A lone tyrosine was the only aromatic residue in the binding site on the target, a SprA-related family protein from Denitratisoma sp. DHT3. The rest was a mixed helical surface of polar, charged and aliphatic side chains, bordered by loops. The binder was an 89-residue helical minibinder. All structures and binding effects described here were computed, and none should be taken as an experimental result.

Target sequence: MTRDQLASTLPQGQGSGKQSPTAKELSPEQQRQVRELQQIDRAVRAHEQAHITAGRGVVTSGANFSYAYGPDGKQYAVGGEVSIDTSAERKPEANIDKGRRIQVAALAPADPSPQDHRVAAIGAGLEEQGYLDLERQRLVAMDQGDPPAQPPSAATTAVQSGQDDRQRQVARAYEAAPTESGGGFSRFA

Starting binder sequence: SEEEKEKLIKESKKLIAQAFKELKEDGVPSEESFRKLLGMRVKYRGYDPEEIKERMEELLQEDDPDIDFSEEEKKAMANVFYNLVLPPQ

Predicted complex (target, then binder):
């Protein structure tokens, strides 16, 4: 009498290589790991989006993410970056404006990284250099006999004809209207 | 006092909203808005920075016709306010 129940006796050592077959049947520890990775993923994406949202005009890339796999076989963002243009401009007024943009862009995330703080400091430096260059231009104009422009905060010479403040500010800055406050954004302890 | 704290936070909300409006419309916050924001720093000495940030976040979520920003923009506004104006933790 032969009993051939050999179909259940085919042990395949080939199955030893499968390492992630059941992402759907996670242990409680694995479920906790997935929840942690989901939280990290959301935080990383929100961090980079904050740079983009606040970085108009100085952000030069979309978000670039680095990934890790979870025990469920899915990828989660665990790091990211966004490129910010920190290069100096030729005109002092442009450096002042760009320095403010960089500071806002770099400090927009809830938890700025050490690199974000370094980028913000570069922005503050550009702003400060712009104010110093305008003051230098003002001193040169006085030495050449040109009357100095009145400070904006004390000026009664505001041109009243136009309401395009951007164009007026550019024209006024070109004529070496210095910033007299000296109180631009600087390093803070 | 709690009333003085609330007044300061509401003033700061107007300043950060103005700065973001200028960023959006002009591409850059004005010197006046930026300087006024930085000037608030000394006024927050002695307050818990996390309480201030949380209250700012609440105020930015209130229905305010002068606040026409996306949810992402409002989060960035609160974060920039915190990082620029409140001391590092």
């Amino acid at each position: 009498m032969t009993r051939d129940q050999l179909a259940s006796t085919l042990p395949q050592g080939q199955g030893s290589g499968k390492q992630s077959p059941t992402a759907k049947e996670l242990s409680p520890e694995q479920q906790r790991q997935v929840r942690e990775l989901q939280q990290i993923d959301r935080a990383v994406r929100a961090h980079e989006q904050a740079h983009i949202t606040a970085g108009r005009g100085v952000v030069t890339s979309g978000a670039n993410f680095s990934y890790a796999y979870g025990p469920d076989g899915k990828q989660y963002a665990v790091g990211g970056e966004v490129s910010i243009d920190t290069s100096a401009e030729r005109k002092p007024e442009a450096n002042i404006d760009k320095g403010r943009r960089i500071q806002v862009a770099a400090l927009a995330p809830a938890d700025p990284s050490p690199q974000d703080h370094r980028v913000a400091a570069i922005g503050a430096g550009l702003e400060e250099q712009g104010y110093l260059d305008l003051e230098r231009q003002r001193l040169v104009a006085m030495d050449q006999g040109d009357p100095p422009a009145q400070p904006p905060s004390a000026a009664t010479t505001a041109v009243q004809s136009g309401q395009d403040d951007r164009q007026r500010q550019v024209a006024r800055a070109y004529e070496a209207a210095p910033t007299e406050s000296g109180g631009g954004f600087s390093r803070f302890a | 006092s709690e009333e003085e704290k609330e007044k300061l936070i509401k003033e700061s909300k107007k300043l950060i909203a103005q700065a973001f409006k200028e960023l959006k419309e002009d591409g850059v916050p004005s010197e006046e808005s930026f300087r006024k924001l930085l000037g608030m720093r000394v006024k927050y000495r002695g307050y818990d920075p996390e309480e201030i940030k949380e209250r700012m976040e609440e105020l930015l979520q209130e229905d305010d016709p002068d606040i026409d920003f996306s949810e992402e923009e409002k989060k960035a506004m609160a974060n920039v306010f915190y990082n620029l104006v409140l001391p590092p933790q």

In the starting model, the binder's first helix set Phe20 against target Val104 and Leu23 against target Ala54, while the backbone of Lys24 hydrogen-bonded to target Arg56. The following loop, Gly27 to Pro29, ran past target Asp97, Arg100 and Arg101. On the binder's second helix, Glu31 lay against target Tyr131, and Phe34 against target Arg100 and Gln103. Its fourth helix brought Asn79, Val80, Asn83 and Leu84 to target Val104 and the stretch from Leu107 to Pro112. Each variant carried one swap in the working design, the best binder up to that point.

What the N79D variant did to predicted binding, relative to the starting design, was reduce it. Binder Asn79, on the fourth helix, had hydrogen-bonded to the backbone of target Ala108 and nestled against Ala108, Pro109 and Ala110. With aspartate, the complex could not be modelled reliably. An amide can donate a hydrogen bond to a backbone carbonyl and a carboxylate cannot, which may explain the loss. Asn79 stayed.

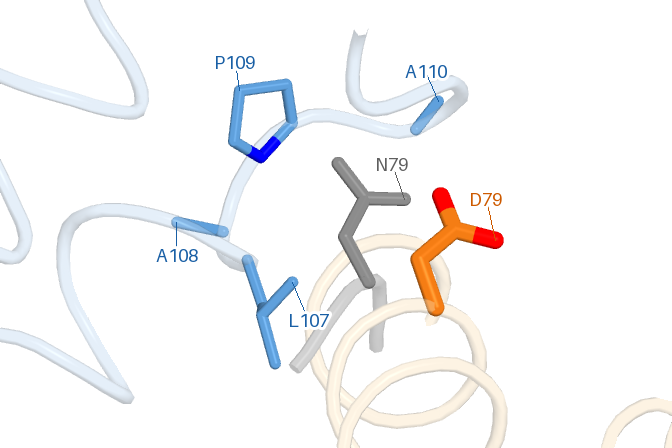
N79D beside target Leu107, Ala108, Pro109 and Ala110, with the old side chain in gray, the new one in orange and the target's residues in blue. In every panel, a dashed line is a polar contact in that particular model; the description keeps to bonds found in a majority of the models.

With K53R in place, the binder was predicted to outperform the starting design. Lys53, on the binder's third helix, had only grazed target Ala110, whereas arginine hydrogen-bonded to that residue's backbone. The guanidinium group keeps the positive charge while adding reach and hydrogen-bond donors, which plausibly suited the exposed loop. This variant became the working design.

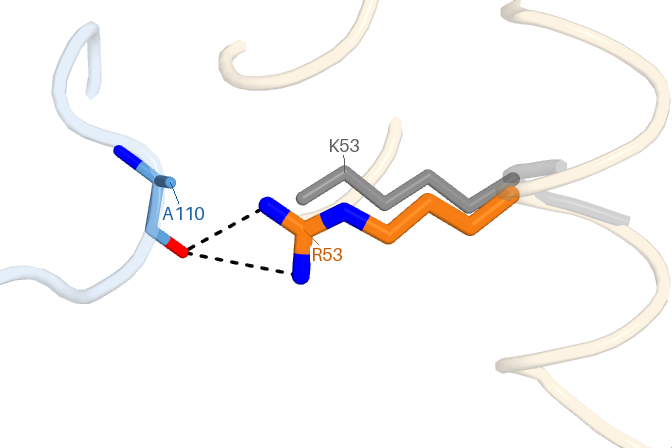
K53R next to target Ala110.

For the modelled complex, V28L was a strongly affinity-reducing change. Val28, in the loop after the binder's first helix, had rested against target Asp97 and Arg101, and the leucine variant found no dependable placement on the target. Leucine is longer and lacks valine's branch next to the backbone, so it may have crowded the site or altered the loop's shape. Valine was retained.

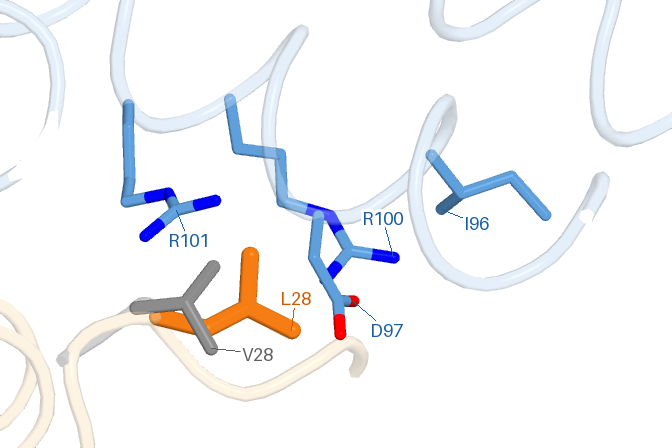
V28L laid onto the earlier design's pose, with target Ile96, Asp97, Arg100 and Arg101.

Note: A17I was expected to strengthen the complex. Neither alanine nor isoleucine at this position on the binder's first helix made lasting contact with the target, so the contacts did not explain the gain. A larger hydrophobic side chain might have improved packing within the binder. The swap joined K53R in the working design.

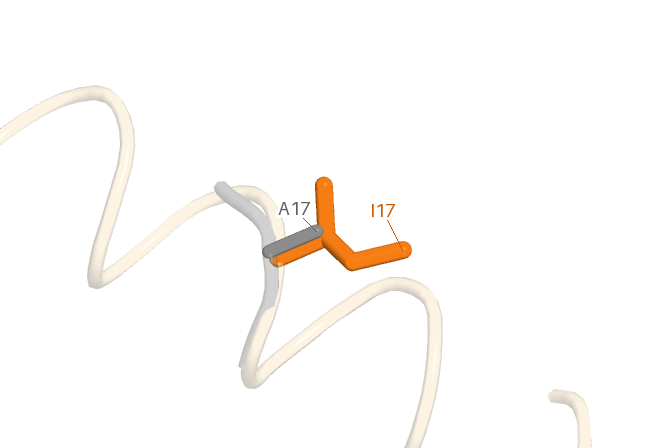
A17I, with no target residue near enough to be drawn.

Introducing R53A into the binder sharply decreased its predicted affinity. Alanine could not supply Arg53's hydrogen bond to the backbone of target Ala110, and the model no longer settled on a trustworthy complex. The earlier lysine had supported a complex without that bond, so the side chain's length or positive charge probably mattered too. Arg53 stayed.

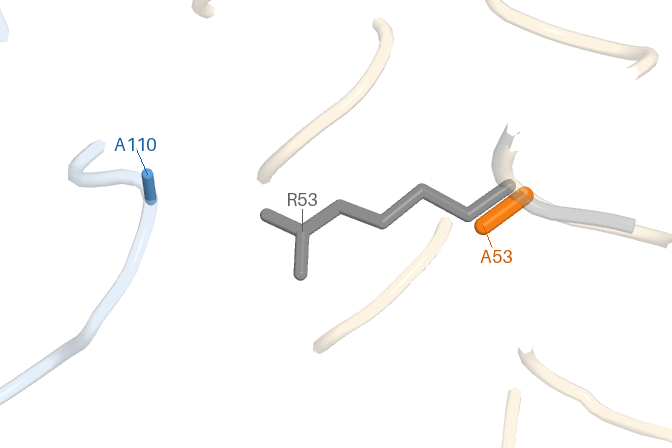
R53A next to target Ala110.

In the predictions, the E31N variant reduced binding greatly. Glu31, on the binder's second helix, had lain against target Tyr131, and asparagine exchanged that packing for a hydrogen bond to the same tyrosine. The new bond evidently did not make up for what was removed, perhaps glutamate's longer contact surface or its negative charge near target Arg100. The swap was dropped.

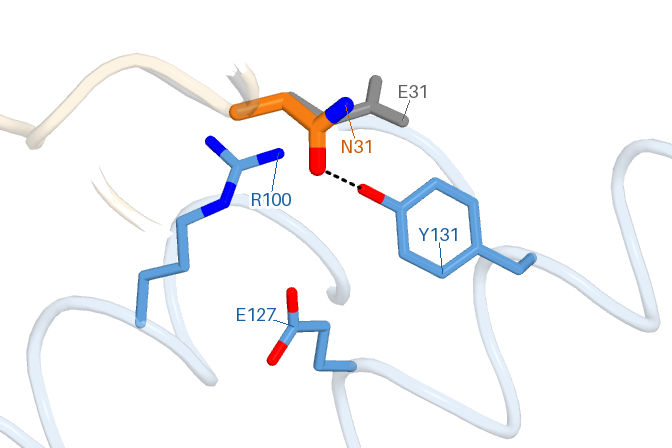
E31N among target Arg100, Glu127 and Tyr131.

With V42E in place, the modelled binder outperformed the working design. This position on the binder's second helix had no steady contact with the target before or after, leaving no direct explanation. Glutamate generally suits a helix better than valine does, so the benefit may have come through the binder's own fold. V42E was carried forward with K53R and A17I.

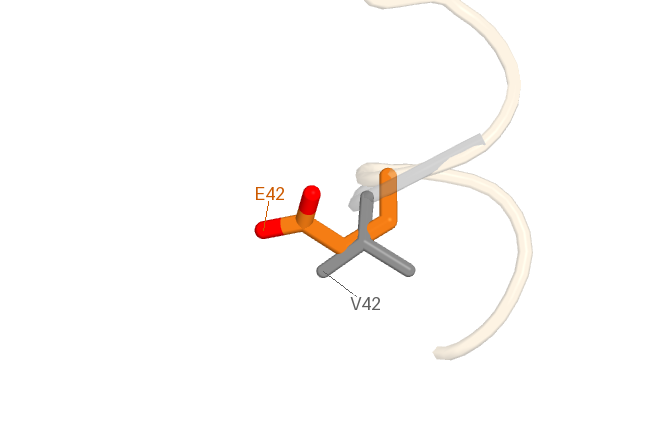
V42E, with no target residue within drawing range.

For the binder on its target, L38R was computed to be about affinity-neutral. Leu38, on the second helix, had made no persistent contact. Arginine reached across to form a hydrogen bond with target Gln103 and a salt bridge with target Glu127, and binder Phe34 gained contact with target Val104. The cost of stripping water from these polar groups and ordering a flexible side chain may have cancelled the gain. Leu38 was kept.

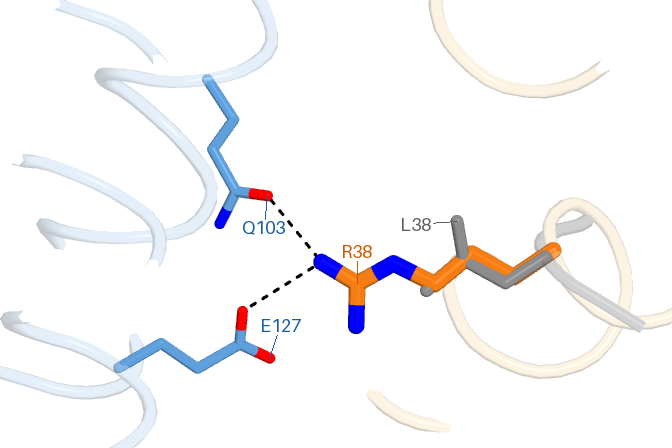
L38R with target Gln103 and Glu127.

Note: N79K was expected to weaken the complex severely. In place of binder Asn79's hydrogen bond to the target Ala108 backbone and its close fit along Ala108 to Ala110, there was no credible bound arrangement. Lysine can donate hydrogen bonds, but it is long and charged. With both charges disfavored here, the target loop appeared to want a short, neutral amide, and Asn79 remained.

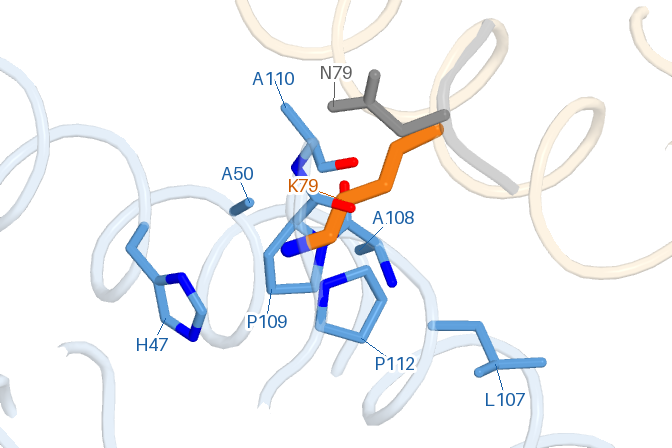
N79K laid onto the earlier design's pose, with target His47, Ala50, Leu107 to Ala110 and Pro112.

Introducing F20I increased the binder's predicted affinity. Phe20, on the first helix, had leaned on target Val104, while isoleucine had no steady partner on the target. Elsewhere, the backbones of binder Glu25 and Asp26 gained hydrogen bonds to target Arg56, and that of Asp26 also bonded to target Arg101. Binder Val28 lost contact with target Asp97, and binder Arg53 lost its bond to target Ala110. Removing the bulky ring may have let the end of the helix settle against the target arginines. F20I entered the working design.

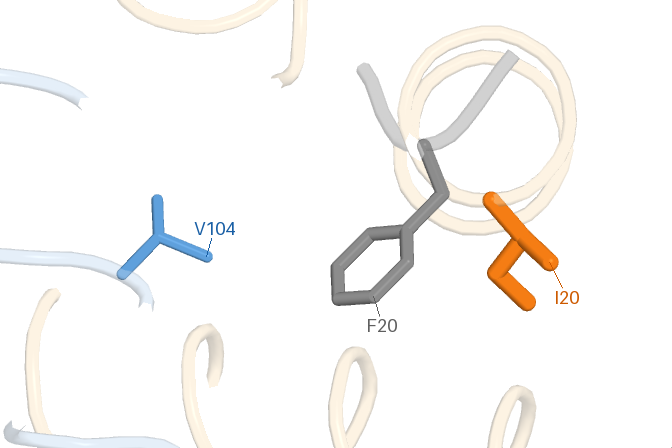
F20I near target Val104.

The K75L variant did essentially nothing to predicted binding. Lysine and leucine alike, on the binder's fourth helix, only brushed target Ala108. The backbone bonding to target Arg56 shifted from binder Glu25 and Asp26 to Lys24, and binder Glu72 came against target Gln49. The position seemed too peripheral for its charge to matter much, and Lys75 was left as it was.

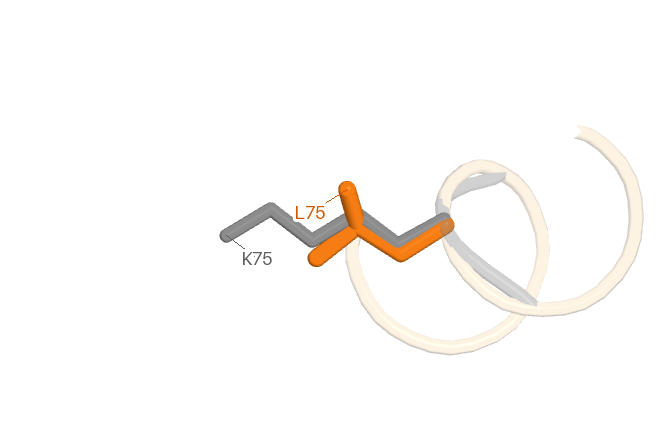
K75L, with no target residue close enough to be shown.

With L84V in place, the binder was predicted to underperform the working design. Leu84, on the fourth helix, had sat against target Leu107, which the shorter valine scarcely reached. Binder Asp26 also lost its backbone bond to target Arg101, although binder Glu72 gained contact with target Gln49. Leucine's extra length was probably needed to cover this hydrophobic spot, and it was retained.

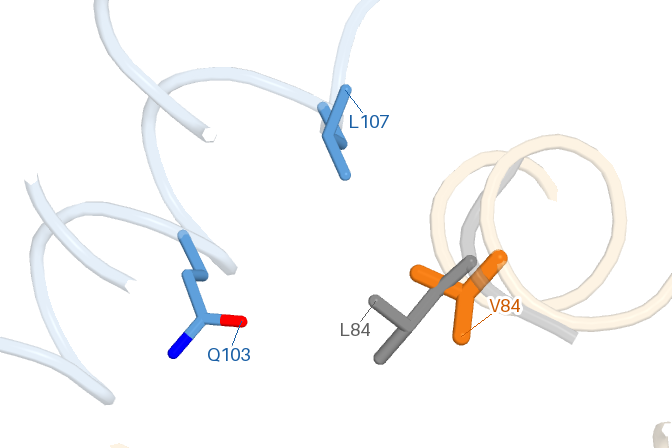
L84V with target Gln103 and Leu107.

For the modelled complex, V80Y was a heavily affinity-reducing change. Val80, on the binder's fourth helix, had fitted among target Val104, Leu107 and Ala108. With tyrosine, no convincing docked structure emerged. A large ring tipped with a hydroxyl was probably too much for a space that a small aliphatic side chain already filled. Val80 stayed.

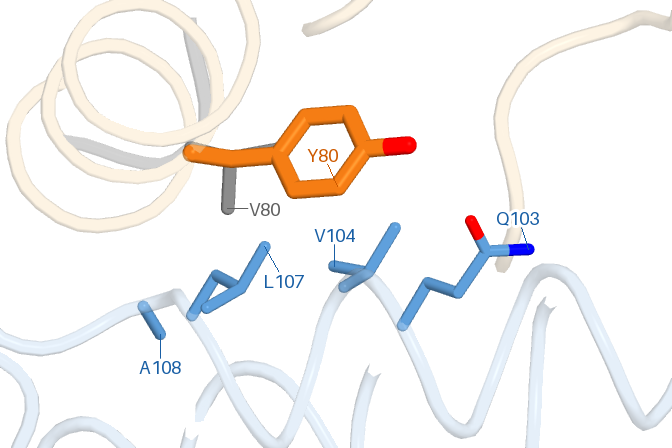
V80Y among target Gln103, Val104, Leu107 and Ala108.

Note: R35P was expected to weaken the complex greatly. Arg35, on the binder's second helix, had just skimmed target Tyr131, and proline made similarly faint contact with Tyr131 and Arg100. Binder Glu31 gained a salt bridge to target Arg100, but the backbone bonds from binder Glu25 and Asp26 to target Arg56 and Arg101 disappeared. Proline lacks the backbone hydrogen that a helix relies on, so it may have distorted this segment and shifted the nearby loop. The swap was discarded.

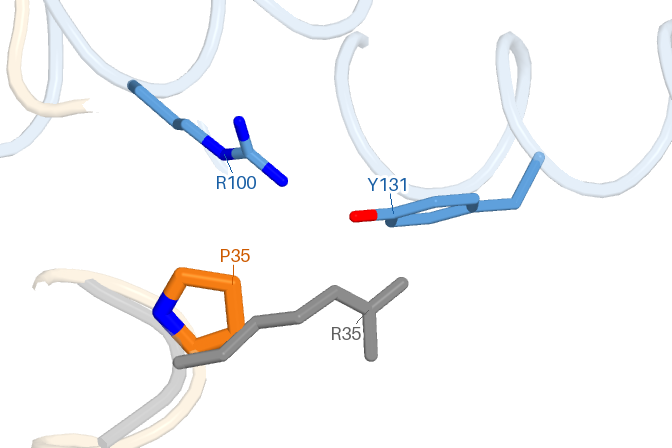
R35P with target Arg100 and Tyr131.

Introducing A76M decreased the binder's computed affinity. Ala76, on the fourth helix, had been in marginal contact with target Thr53, Ala54 and Ala108, and methionine pressed against them. However, binder Leu23 came away from target Ala54, and binder Asn79 lost its packing against target Ala108, while the backbone of binder Gly27 gained a bond to target Arg101. The larger side chain seemed to win its contacts by displacing its neighbors. Ala76 was kept.

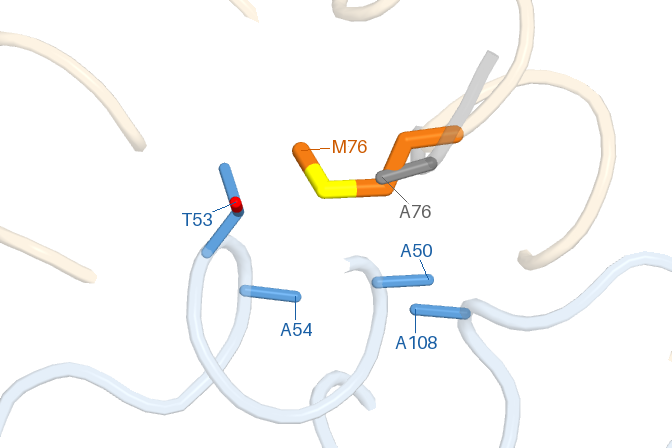
A76M among target Ala50, Thr53, Ala54 and Ala108.

What the E72D variant did to predicted binding was essentially nothing. Glu72, on the binder's fourth helix, had lightly touched target Gln49 and Thr53, and the shorter aspartate sat more closely against Thr53. Either acid appeared adequate at this polar edge, so the working design was unchanged.

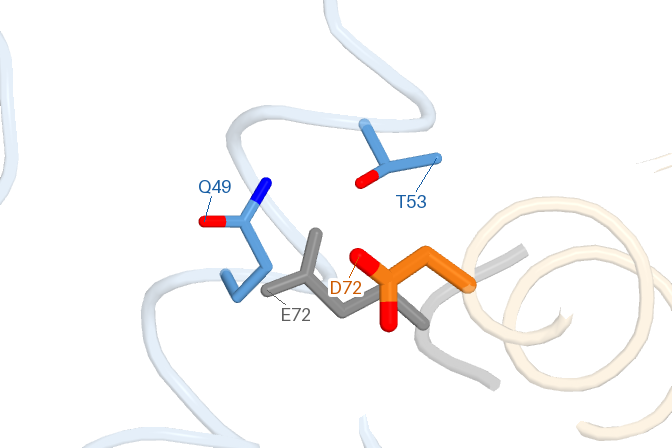
E72D with target Gln49 and Thr53.

The best design overall was A17I/F20I/V42E/K53R. It was predicted to bind far better than the starting design, with a confidently modelled interface, although none of the changed side chains made steady contact with the target in the final model.

Final binder sequence: SEEEKEKLIKESKKLIIQAIKELKEDGVPSEESFRKLLGMREKYRGYDPEEIRERMEELLQEDDPDIDFSEEEKKAMANVFYNLVLPPQ

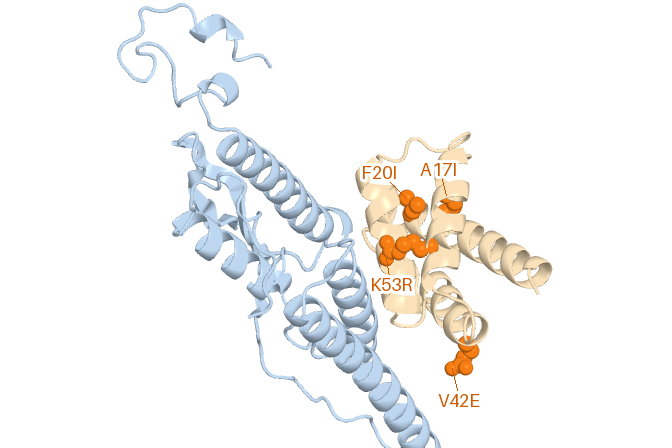
The whole final complex, with the target in pale blue, the binder in pale orange and the side chains that differ from the start as orange spheres.

For this target, the predictions favored a close fit of modestly sized side chains from the binder's fourth helix. They preferred a neutral amide, Asn79, against the backbone of target Ala108, a small aliphatic Val80 among target Val104, Leu107 and Ala108, the full length of Leu84 against target Leu107, and a small Ala76 alongside. Binder Asn83 bonded to the backbone of target Leu107 and Pro109, and binder Leu23 and Phe34 supplied further packing, but these were never varied.

Elsewhere, the predictions favored a binder backbone able to bond to target Arg56, Arg100 and Arg101, with a compact Val28 in the loop and isoleucine rather than phenylalanine at binder position 20. They also favored Glu31 against target Tyr131, a long basic residue at binder position 53, and Ile17 and Glu42 away from the interface. They disfavored a charge at binder position 79, extra bulk at 28, 76 or 80, shorter side chains at 31, 53 or 84, and proline at 35. The swaps tried at binder positions 38, 72 and 75 brought no clear predicted benefit, even when they added contacts.